# Editing a nanobody against a Spizellomycetales lipocalin-like protein

A threonine in a target loop is the most distinctive residue of this site: the starting nanobody both packs against it and hydrogen-bonds to its backbone. Nearby lie a helical patch of valines and isoleucine and a loop bearing a lysine. The target is a lipocalin/cytosolic fatty-acid binding domain-containing protein from Spizellomycetales. All structures and binding effects here are computed, not measured.

Target sequence: MAVSINDYAGFWTLDSSRTDDYQDVLSAQGVSWVVRKVIANMTITYDITVSKDENGNDVITAVNPKGAKQVFVLDGVSRPDEDSTYGSVAHSATKDANGQVNLTTVSEKNKWKNSGVWTLEENGTVMVRTLSFESPKLTKTFKMTFKKKQ

Starting nanobody: QVQLQESGGGLVQAGGSLRLSCTTSGFTSGNFILSWFRQAPGEEREFVGAIIWIGDKTDYADSVKGRFTISRDNAKNTFYLQMNSLKTEDTAVYYCAKSPFAVSDYTKGEADYWGQGTQVTVSS

Predicted starting complex, target first:
Amino acid sequence: MAVSINDYAGFWTLDSSRTDDYQDVLSAQGVSWVVRKVIANMTITYDITVSKDENGNDVITAVNPKGAKQVFVLDGVSRPDEDSTYGSVAHSATKDANGQVNLTTVSEKNKWKNSGVWTLEENGTVMVRTLSFESPKLTKTFKMTFKKKQ
Amino acid sequence: QVQLQESGGGLVQAGGSLRLSCTTSGFTSGNFILSWFRQAPGEEREFVGAIIWIGDKTDYADSVKGRFTISRDNAKNTFYLQMNSLKTEDTAVYYCAKSPFAVSDYTKGEADYWGQGTQVTVSS
Repeated sequence: MAVSINDYAGFWTLDSSRTDDYQDVLSAQGVSWVVRKVIANMTITYDITVSKDENGNDVITAVNPKGAKQVFVLDGVSRPDEDSTYGSVAHSATKDANGQVNLTTVSEKNKWKNSGVWTLEENGTVMVRTLSFESPKLTKTFKMTFKKKQ
Repeated sequence: QVQLQESGGGLVQAGGSLRLSCTTSGFTSGNFILSWFRQAPGEEREFVGAIIWIGDKTDYADSVKGRFTISRDNAKNTFYLQMNSLKTEDTAVYYCAKSPFAVSDYTKGEADYWGQGTQVTVSS
């Protein structure tokens, strides 16, 4: 299925029934047990918008209900970010010809790398992030699945 | 630029109450842990309590549990520490601090940003 980058725009809710357990990944990312319990009991949502920067690159902006914001420029350039969840990281992202998004996040401070491929399924109503996590203590591939609000 | 600013400190008699404020700027929302610490002269900095913002979960040191309450004002990005039944042992400089979720132990002062502190003095 041919996918426009604009098809990622919308309101997305994590579907826990189709999402792998990632508590161990959060632990490896330095998130304490207390905070991991909070995350496990909340409904995770994102409002995704798509725009262009001044150079014509596609930009994905994801915002949760509390205003935590992630901005990804799809030009493959690694950019530092002070991520409200993960602290100091660097993001790089690309879009392929089929509209898949490749996103890599690196924490030098906490010594991990998370590489993800975003795909759309079920006529664009389901977004699957297939993630490859790497750290000295844990290497894991896992999926996070989101449903689009109609 | 991220900034934390405490206010509301002062002199209060034992048994009294005081409310501290921590006003945040440069980040009005997001995923974070807002913590309160205190330090008396010659002592190590001590954890008082925290709120894990997205889930509204609070956590308190045993020495203040039942007497101190952390709350928030959604409209003003301000967090409060309500201190009741104050004791002379509560005399200290009180600090608010902000951590991302990715800190190993927020109760040990692992934080990205700290306020300047506000003095609380409890007289007998």

Numbering is sequential along each chain, with no antibody scheme. At the start, the binder's CDR3 meets that threonine, Thr85, through Phe101 and Ala102. Its CDR1 hydrogen-bonds to target Asn64, Lys66 and Thr85, and its CDR2 covers target Val34, Val35, Val38, Met42 and Lys66. Each design is made from the running best and compared with it.

## Proline 100 to leucine and phenylalanine 101 to asparagine

What verdict would you give these CDR3 edits for binding the target? Favourable; predicted binding goes up.

Binder Pro100 rests on target Gly87, whereas leucine only grazes Ser84. Binder Phe101 packs against target Val35, Ile39 and Thr85 and bonds to the Thr85 backbone; asparagine instead lies against Ser84 and Gly87.

The pose shifts. Binder Ala102 gains a backbone bond to target Ser84 and binder Asp59 reaches target Val34, while the binder's Asn31 loses hydrogen bonds and its Trp53 leaves target Lys66. A small polar residue may suit this polar loop, but neither edit can be credited alone. Both carry forward.

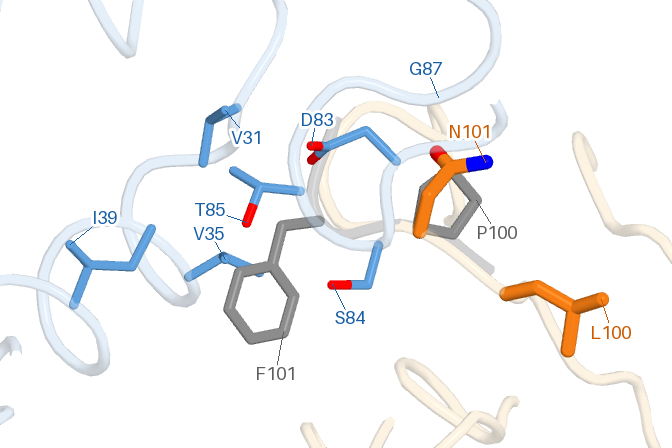
Proline 100 to leucine and phenylalanine 101 to asparagine, with old side chains gray, new ones orange, and target residues including Val35, Ser84 and Thr85 blue. In every panel, a dashed line is a polar contact in that particular model; only those that persist from model to model count as bonds in the text.

## Glycine 55 to alanine and serine 104 to glycine

Is the effect of this pair on affinity positive, negative, or null? Strongly negative, the prediction says.

Beforehand, binder Gly55 in CDR2 brushes target Val38, and binder Ser104 in CDR3 has no stable target contact. The edited nanobody cannot be placed reliably, so contacts cannot show which edit is responsible. The pair is dropped.

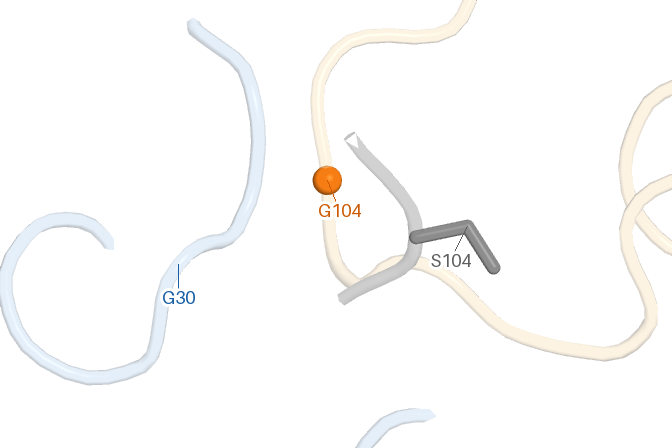
Serine 104 to glycine, beside target Gly30.

## Serine 104 to glycine

Would the binder bind better or worse after serine 104 to glycine alone? Much worse, as modelled.

The serine has no steady contact to lose, yet the complex again becomes uncertain. This edit is therefore enough to cause a large drop in the present background. Glycine's extra backbone freedom may alter how CDR3 settles, though the contacts offer no explanation. The running best stands.

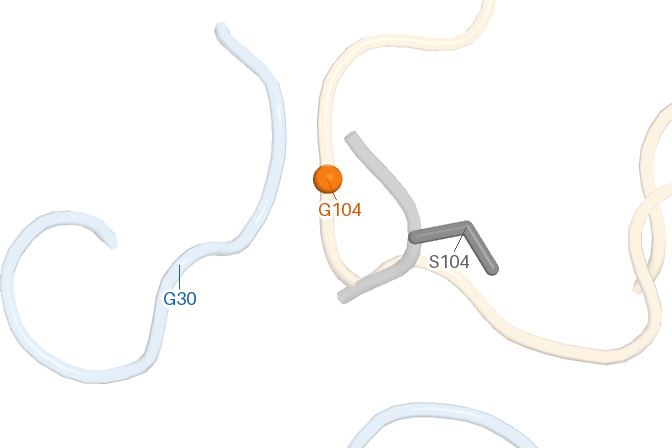
Serine 104 to glycine, with target Gly30 drawn.

## Leucine 100 to phenylalanine

How would you judge leucine 100 to phenylalanine for binding? Very unfavourable; computed binding falls steeply.

The leucine only skims target Ser84, and phenylalanine yields no dependable pose. With so little target surface in reach, a rigid ring may disturb CDR3 while offering nothing in return. Leucine stays.

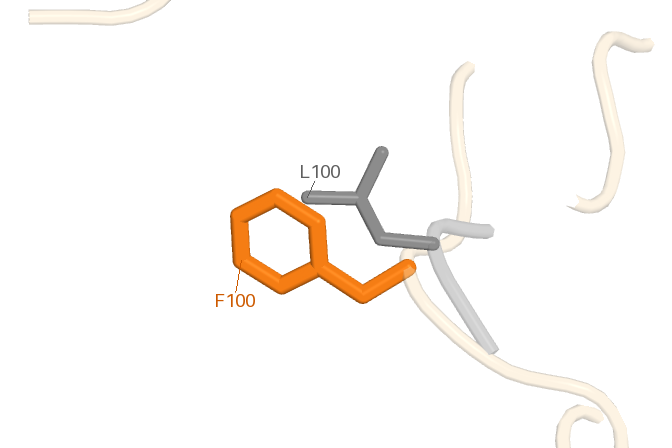
Leucine 100 to phenylalanine, with no target residue near enough to draw.

## Lysine 57 to phenylalanine and alanine 102 to leucine

Do these edits have a positive, negative, or null effect on affinity? Positive, by prediction.

In CDR2, Phe57 lies against target Val34 and Val38 as the lysine did, but offers these nonpolar residues an uncharged ring. In CDR3, Leu102 keeps alanine's backbone bonds to target Ser84 and Thr85 and extends to Val35. CDR1 also engages: binder Ser29 meets target Gly67, and binder Gly30 and Asn31 hydrogen-bond to target Lys66 and Thr85, respectively.

Fuller burial of the helical valines is a plausible reason, although the edits' shares cannot be separated. Both join the running best.

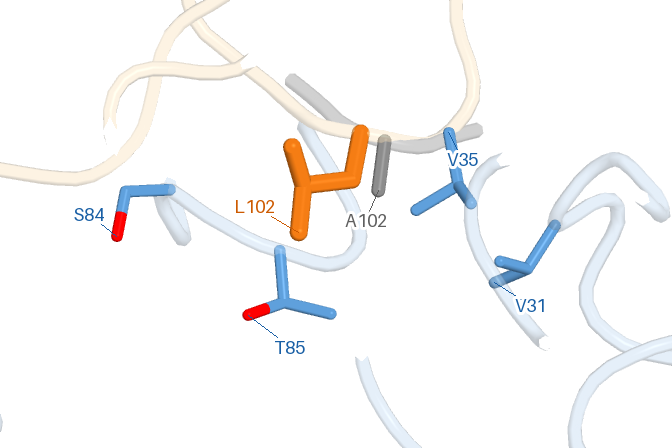
Alanine 102 to leucine, among target Val31, Val35, Ser84 and Thr85.

## Leucine 100 to serine

Would binding be better or worse after leucine 100 to serine? Neither; it is expected to be similar.

Leucine's faint contact with target Ser84 becomes serine's faint contact with Asp83 and Ser84. Binder Val103 loses its backbone bond to target Thr85 at no evident cost. Position 100 seems to offer little direct grip, and the running best keeps leucine.

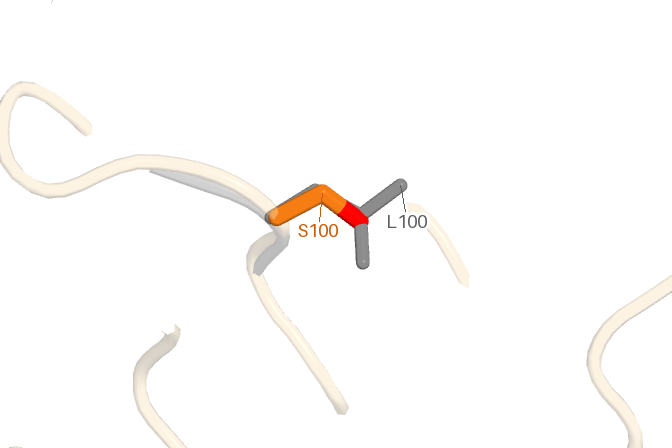
Leucine 100 to serine, with no target residue in drawing range.

## Glycine 55 to alanine

What is your verdict on glycine 55 to alanine by itself? Favourable; modelled binding rises.

In the running best this CDR2 glycine has no lasting target contact, while alanine just reaches target Val38. The methyl group may add a little nonpolar cover or stiffen the loop; so light a touch hardly explains the gain alone. Alanine is kept, showing that an edit from a losing pair can still be useful.

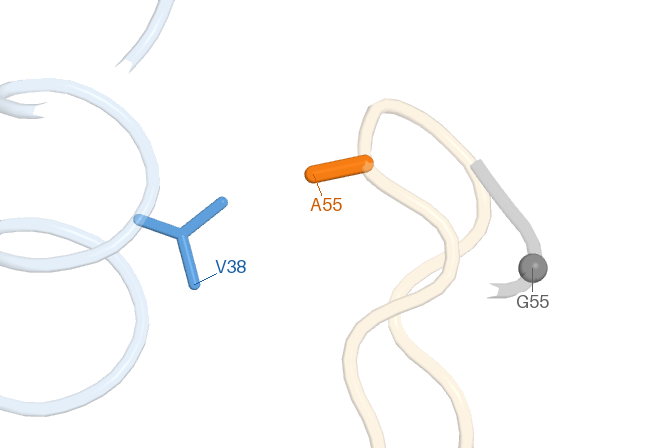
Glycine 55 to alanine near target Val38, with the old binder laid onto the new pose.

## Leucine 100 to serine, with Ala55 present

Is the effect of leucine 100 to serine now positive, negative, or null? Negative; predicted affinity declines.

Both side chains merely graze target Ser84, so the contacts do not explain the loss. The same edit is neutral without Ala55, which cautions against transferring a result between backgrounds. Leucine remains.

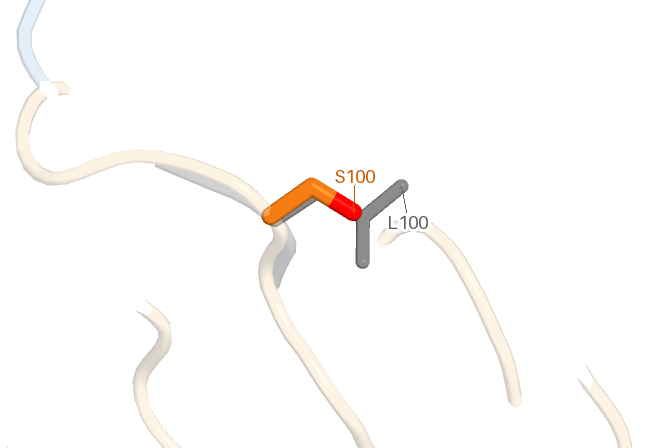
Leucine 100 to serine, with no target residue close enough to show.

## Asparagine 31 to threonine and valine 103 to leucine

Would the nanobody bind better or worse after this pair? Far worse, according to the prediction.

In CDR1, Asn31 hydrogen-bonds to target Asn64, Ser84 and Thr85. Threonine still rests on Ser84 but keeps only the bond to Asn64. In CDR3, Leu103 retains valine's packing against target Gly30 and Tyr86 and adds Val31 and Thr85, yet loses the backbone bond to Thr85.

Binder Leu102 loses its own bond to that threonine, binder Ser29 leaves target Gly67, and the salt bridge from binder Glu110 to target Lys109 breaks. Extra packing apparently cannot replace this polar network, whichever edit disrupts it. Neither is kept.

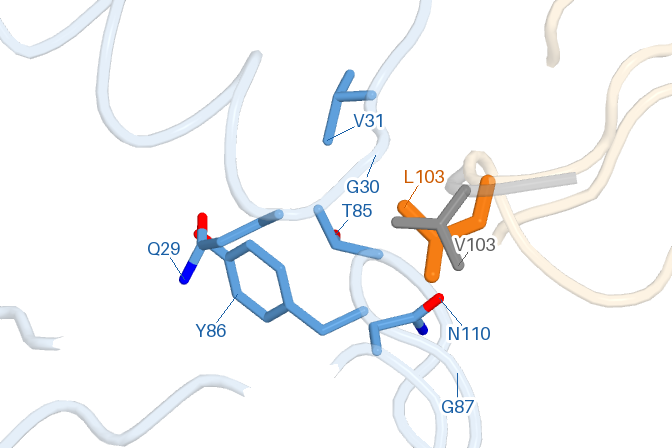
Valine 103 to leucine, with target residues including Gly30, Val31, Thr85 and Tyr86.

## Leucine 100 to tyrosine and asparagine 101 to aspartate

What verdict do these CDR3 edits deserve? Very unfavourable; expected binding drops sharply.

Binder Leu100 skims target Ser84, and binder Asn101 sits against target Ser84 and Gly87. The variant has no trustworthy placement. Tyrosine may share phenylalanine's difficulty at position 100, and aspartate may be repelled by target Asp83, but neither idea is isolated here. Both edits are discarded.

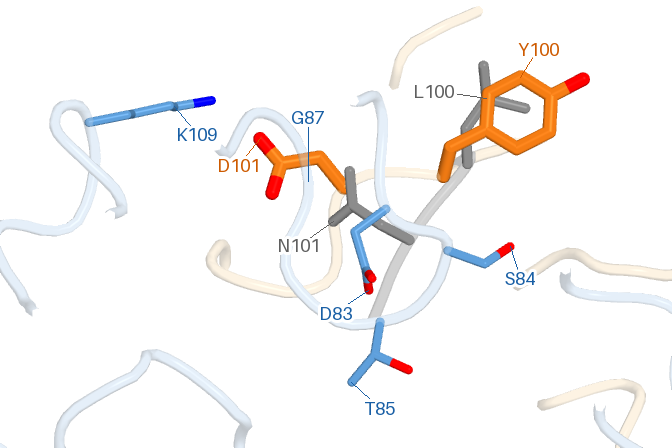
Leucine 100 to tyrosine and asparagine 101 to aspartate, laid onto the earlier design's pose, with target Asp83, Ser84, Thr85, Gly87 and Lys109.

## Leucine 100 to isoleucine and valine 103 to isoleucine

Is the effect of these isoleucines on affinity positive, negative, or null? Negative, as computed.

Binder Ile100 stays peripheral, brushing target Glu82 as well as Ser84. Binder Ile103 packs against target Gly30 and Tyr86 like valine but lacks its backbone bond to Thr85. Binder Phe57 also leaves target Val34, and binder Glu110 loses its salt bridge to target Lys109. The altered shapes may unsettle CDR3 without adding useful packing. The running best is unchanged.

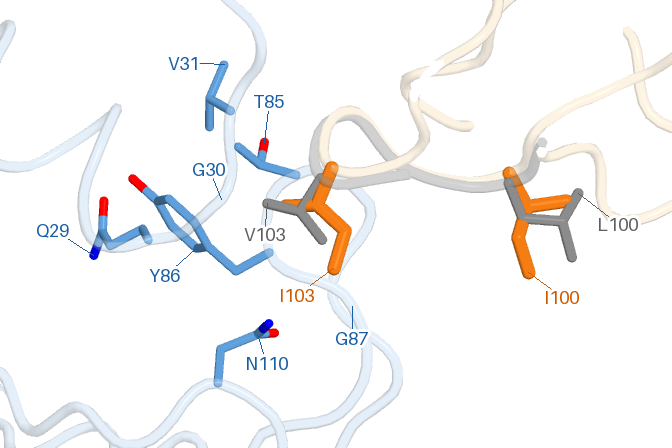
Leucine 100 to isoleucine and valine 103 to isoleucine, with target residues including Gly30, Thr85 and Tyr86.

## Isoleucine 33 to leucine

Would binding be better or worse after isoleucine 33 to leucine? Much worse, in the prediction.

This CDR1 isoleucine makes only glancing contact with target Val35, yet with leucine no convincing complex emerges. That contact cannot account for the drop; isoleucine's branching near the backbone may instead support the neighbouring binder loops. Isoleucine stays.

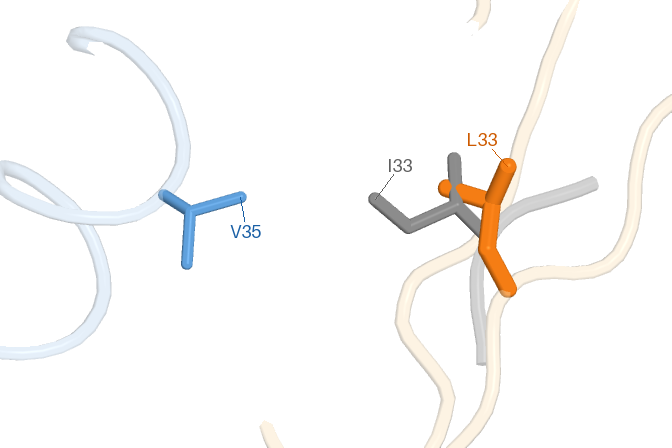
Isoleucine 33 to leucine, beside target Val35.

## Phenylalanine 32 to tyrosine and leucine 102 to alanine

How would you rate this pair for binding the target? Very unfavourable; modelled binding falls a long way.

Binder Phe32 in CDR1 has no steady target partner, whereas binder Leu102 packs against target Val35 and Thr85 and bonds to the latter's backbone. The variant's pose is too uncertain to read. Trimming the leucine probably forfeits its reach to the helix, though tyrosine's added hydroxyl could also matter. Neither edit carries forward.

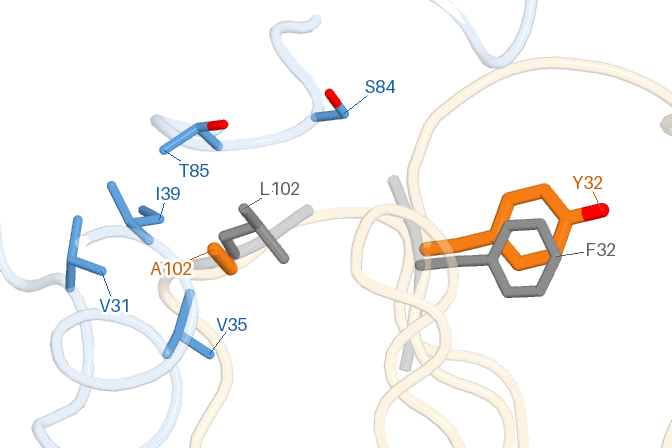
Phenylalanine 32 to tyrosine and leucine 102 to alanine, with target Val31, Val35, Ile39, Ser84 and Thr85.

## Serine 104 to glycine, with Ala55, Phe57 and Leu102 present

Is the effect of serine 104 to glycine here positive, negative, or null? Positive; predicted affinity increases.

Where serine has no stable contact, glycine forms a backbone hydrogen bond with target Gly30, and binder Tyr106 settles against target Val35. The gain comes despite binder Phe57 leaving target Val34, binder Val103 losing its bond to target Thr85, and binder Glu110 parting from target Lys109.

Earlier, this edit brings a large predicted loss. Perhaps glycine's flexibility pays only once other residues hold the binder in place. It enters the running best.

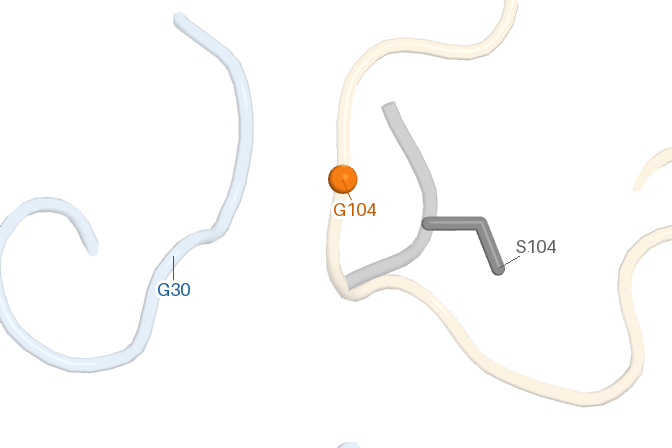
Serine 104 to glycine, shown with target Gly30.

## Phenylalanine 57 to tyrosine and asparagine 101 to isoleucine

Would the binder bind better or worse after these edits? Far worse, as modelled.

Binder Phe57 rests on target Val38, while tyrosine only brushes Met42 and Pro65. Binder Asn101 fits against target Ser84, Thr85 and Gly87, while isoleucine retains just Ser84. The pose shifts, and CDR1 loses its backbone bond to target Lys66 and its packing against Gly67 and Ser84. A hydroxyl may suit the valine patch poorly, and a branched hydrocarbon may misfit the polar loop; either could be responsible. Both are dropped.

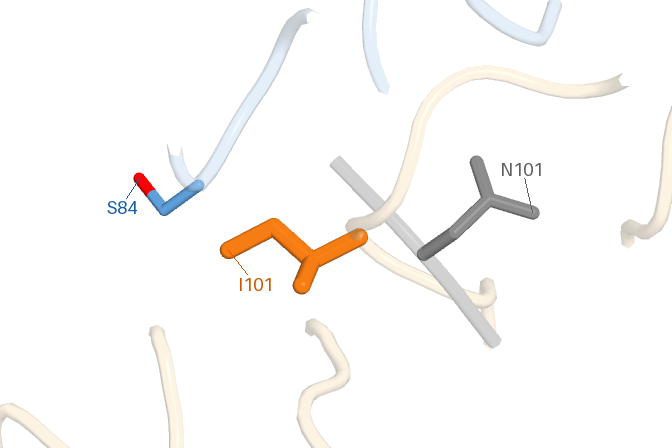
Asparagine 101 to isoleucine near target Ser84, with the old binder laid onto the new pose.

## What this target wants from a binder

The best design overall carries glycine 55 to alanine, lysine 57 to phenylalanine, proline 100 to leucine, phenylalanine 101 to asparagine, alanine 102 to leucine and serine 104 to glycine. It is predicted to bind far better than the start, with a confidently modelled interface.

Final nanobody: QVQLQESGGGLVQAGGSLRLSCTTSGFTSGNFILSWFRQAPGEEREFVGAIIWIADFTDYADSVKGRFTISRDNAKNTFYLQMNSLKTEDTAVYYCAKSLNLVGDYTKGEADYWGQGTQVTVSS

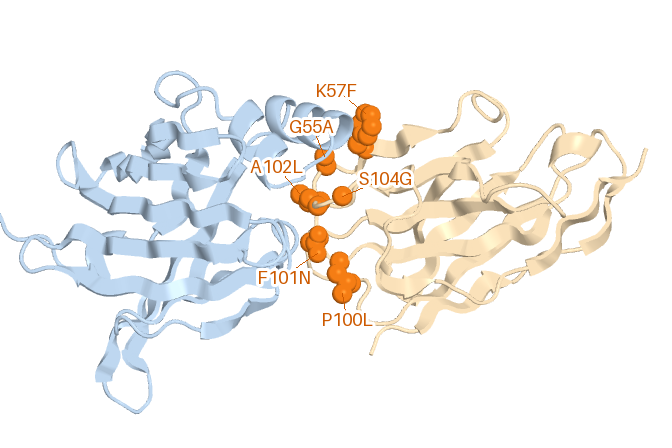
The whole final complex, with the target pale blue, the binder pale orange, and side chains that differ from the start as orange spheres.

At the target's Thr85 loop, the predictions favor compact polar side chains and backbone pairing. Binder Asn31 links target Asn64 to Ser84 and Thr85, binder Asn101 nestles against the loop, and binder Leu102 bonds to its backbone while reaching target Val35. At target Gly30, they favor the binder's modest Val103 and its Gly104, the latter only with Ala55, Phe57 and Leu102 already present.

Over target Val34, Val35, Val38 and Met42, they favor nonpolar and aromatic cover from binder Ile52, Ile54, Phe57 and Tyr106, with a small Ala55 at the edge. Target Lys66 is met by the binder's Gly30 backbone, Trp53 ring and Asp56 charge.

The predictions argue against phenylalanine at binder position 100, where no replacement beats leucine, and against leucine at 33, although both positions scarcely meet the target. Less certainly, because those edits come in pairs, they discourage replacing Asn31 or Asn101, shortening Leu102, enlarging Val103, or placing tyrosine at 32, 57 or 100.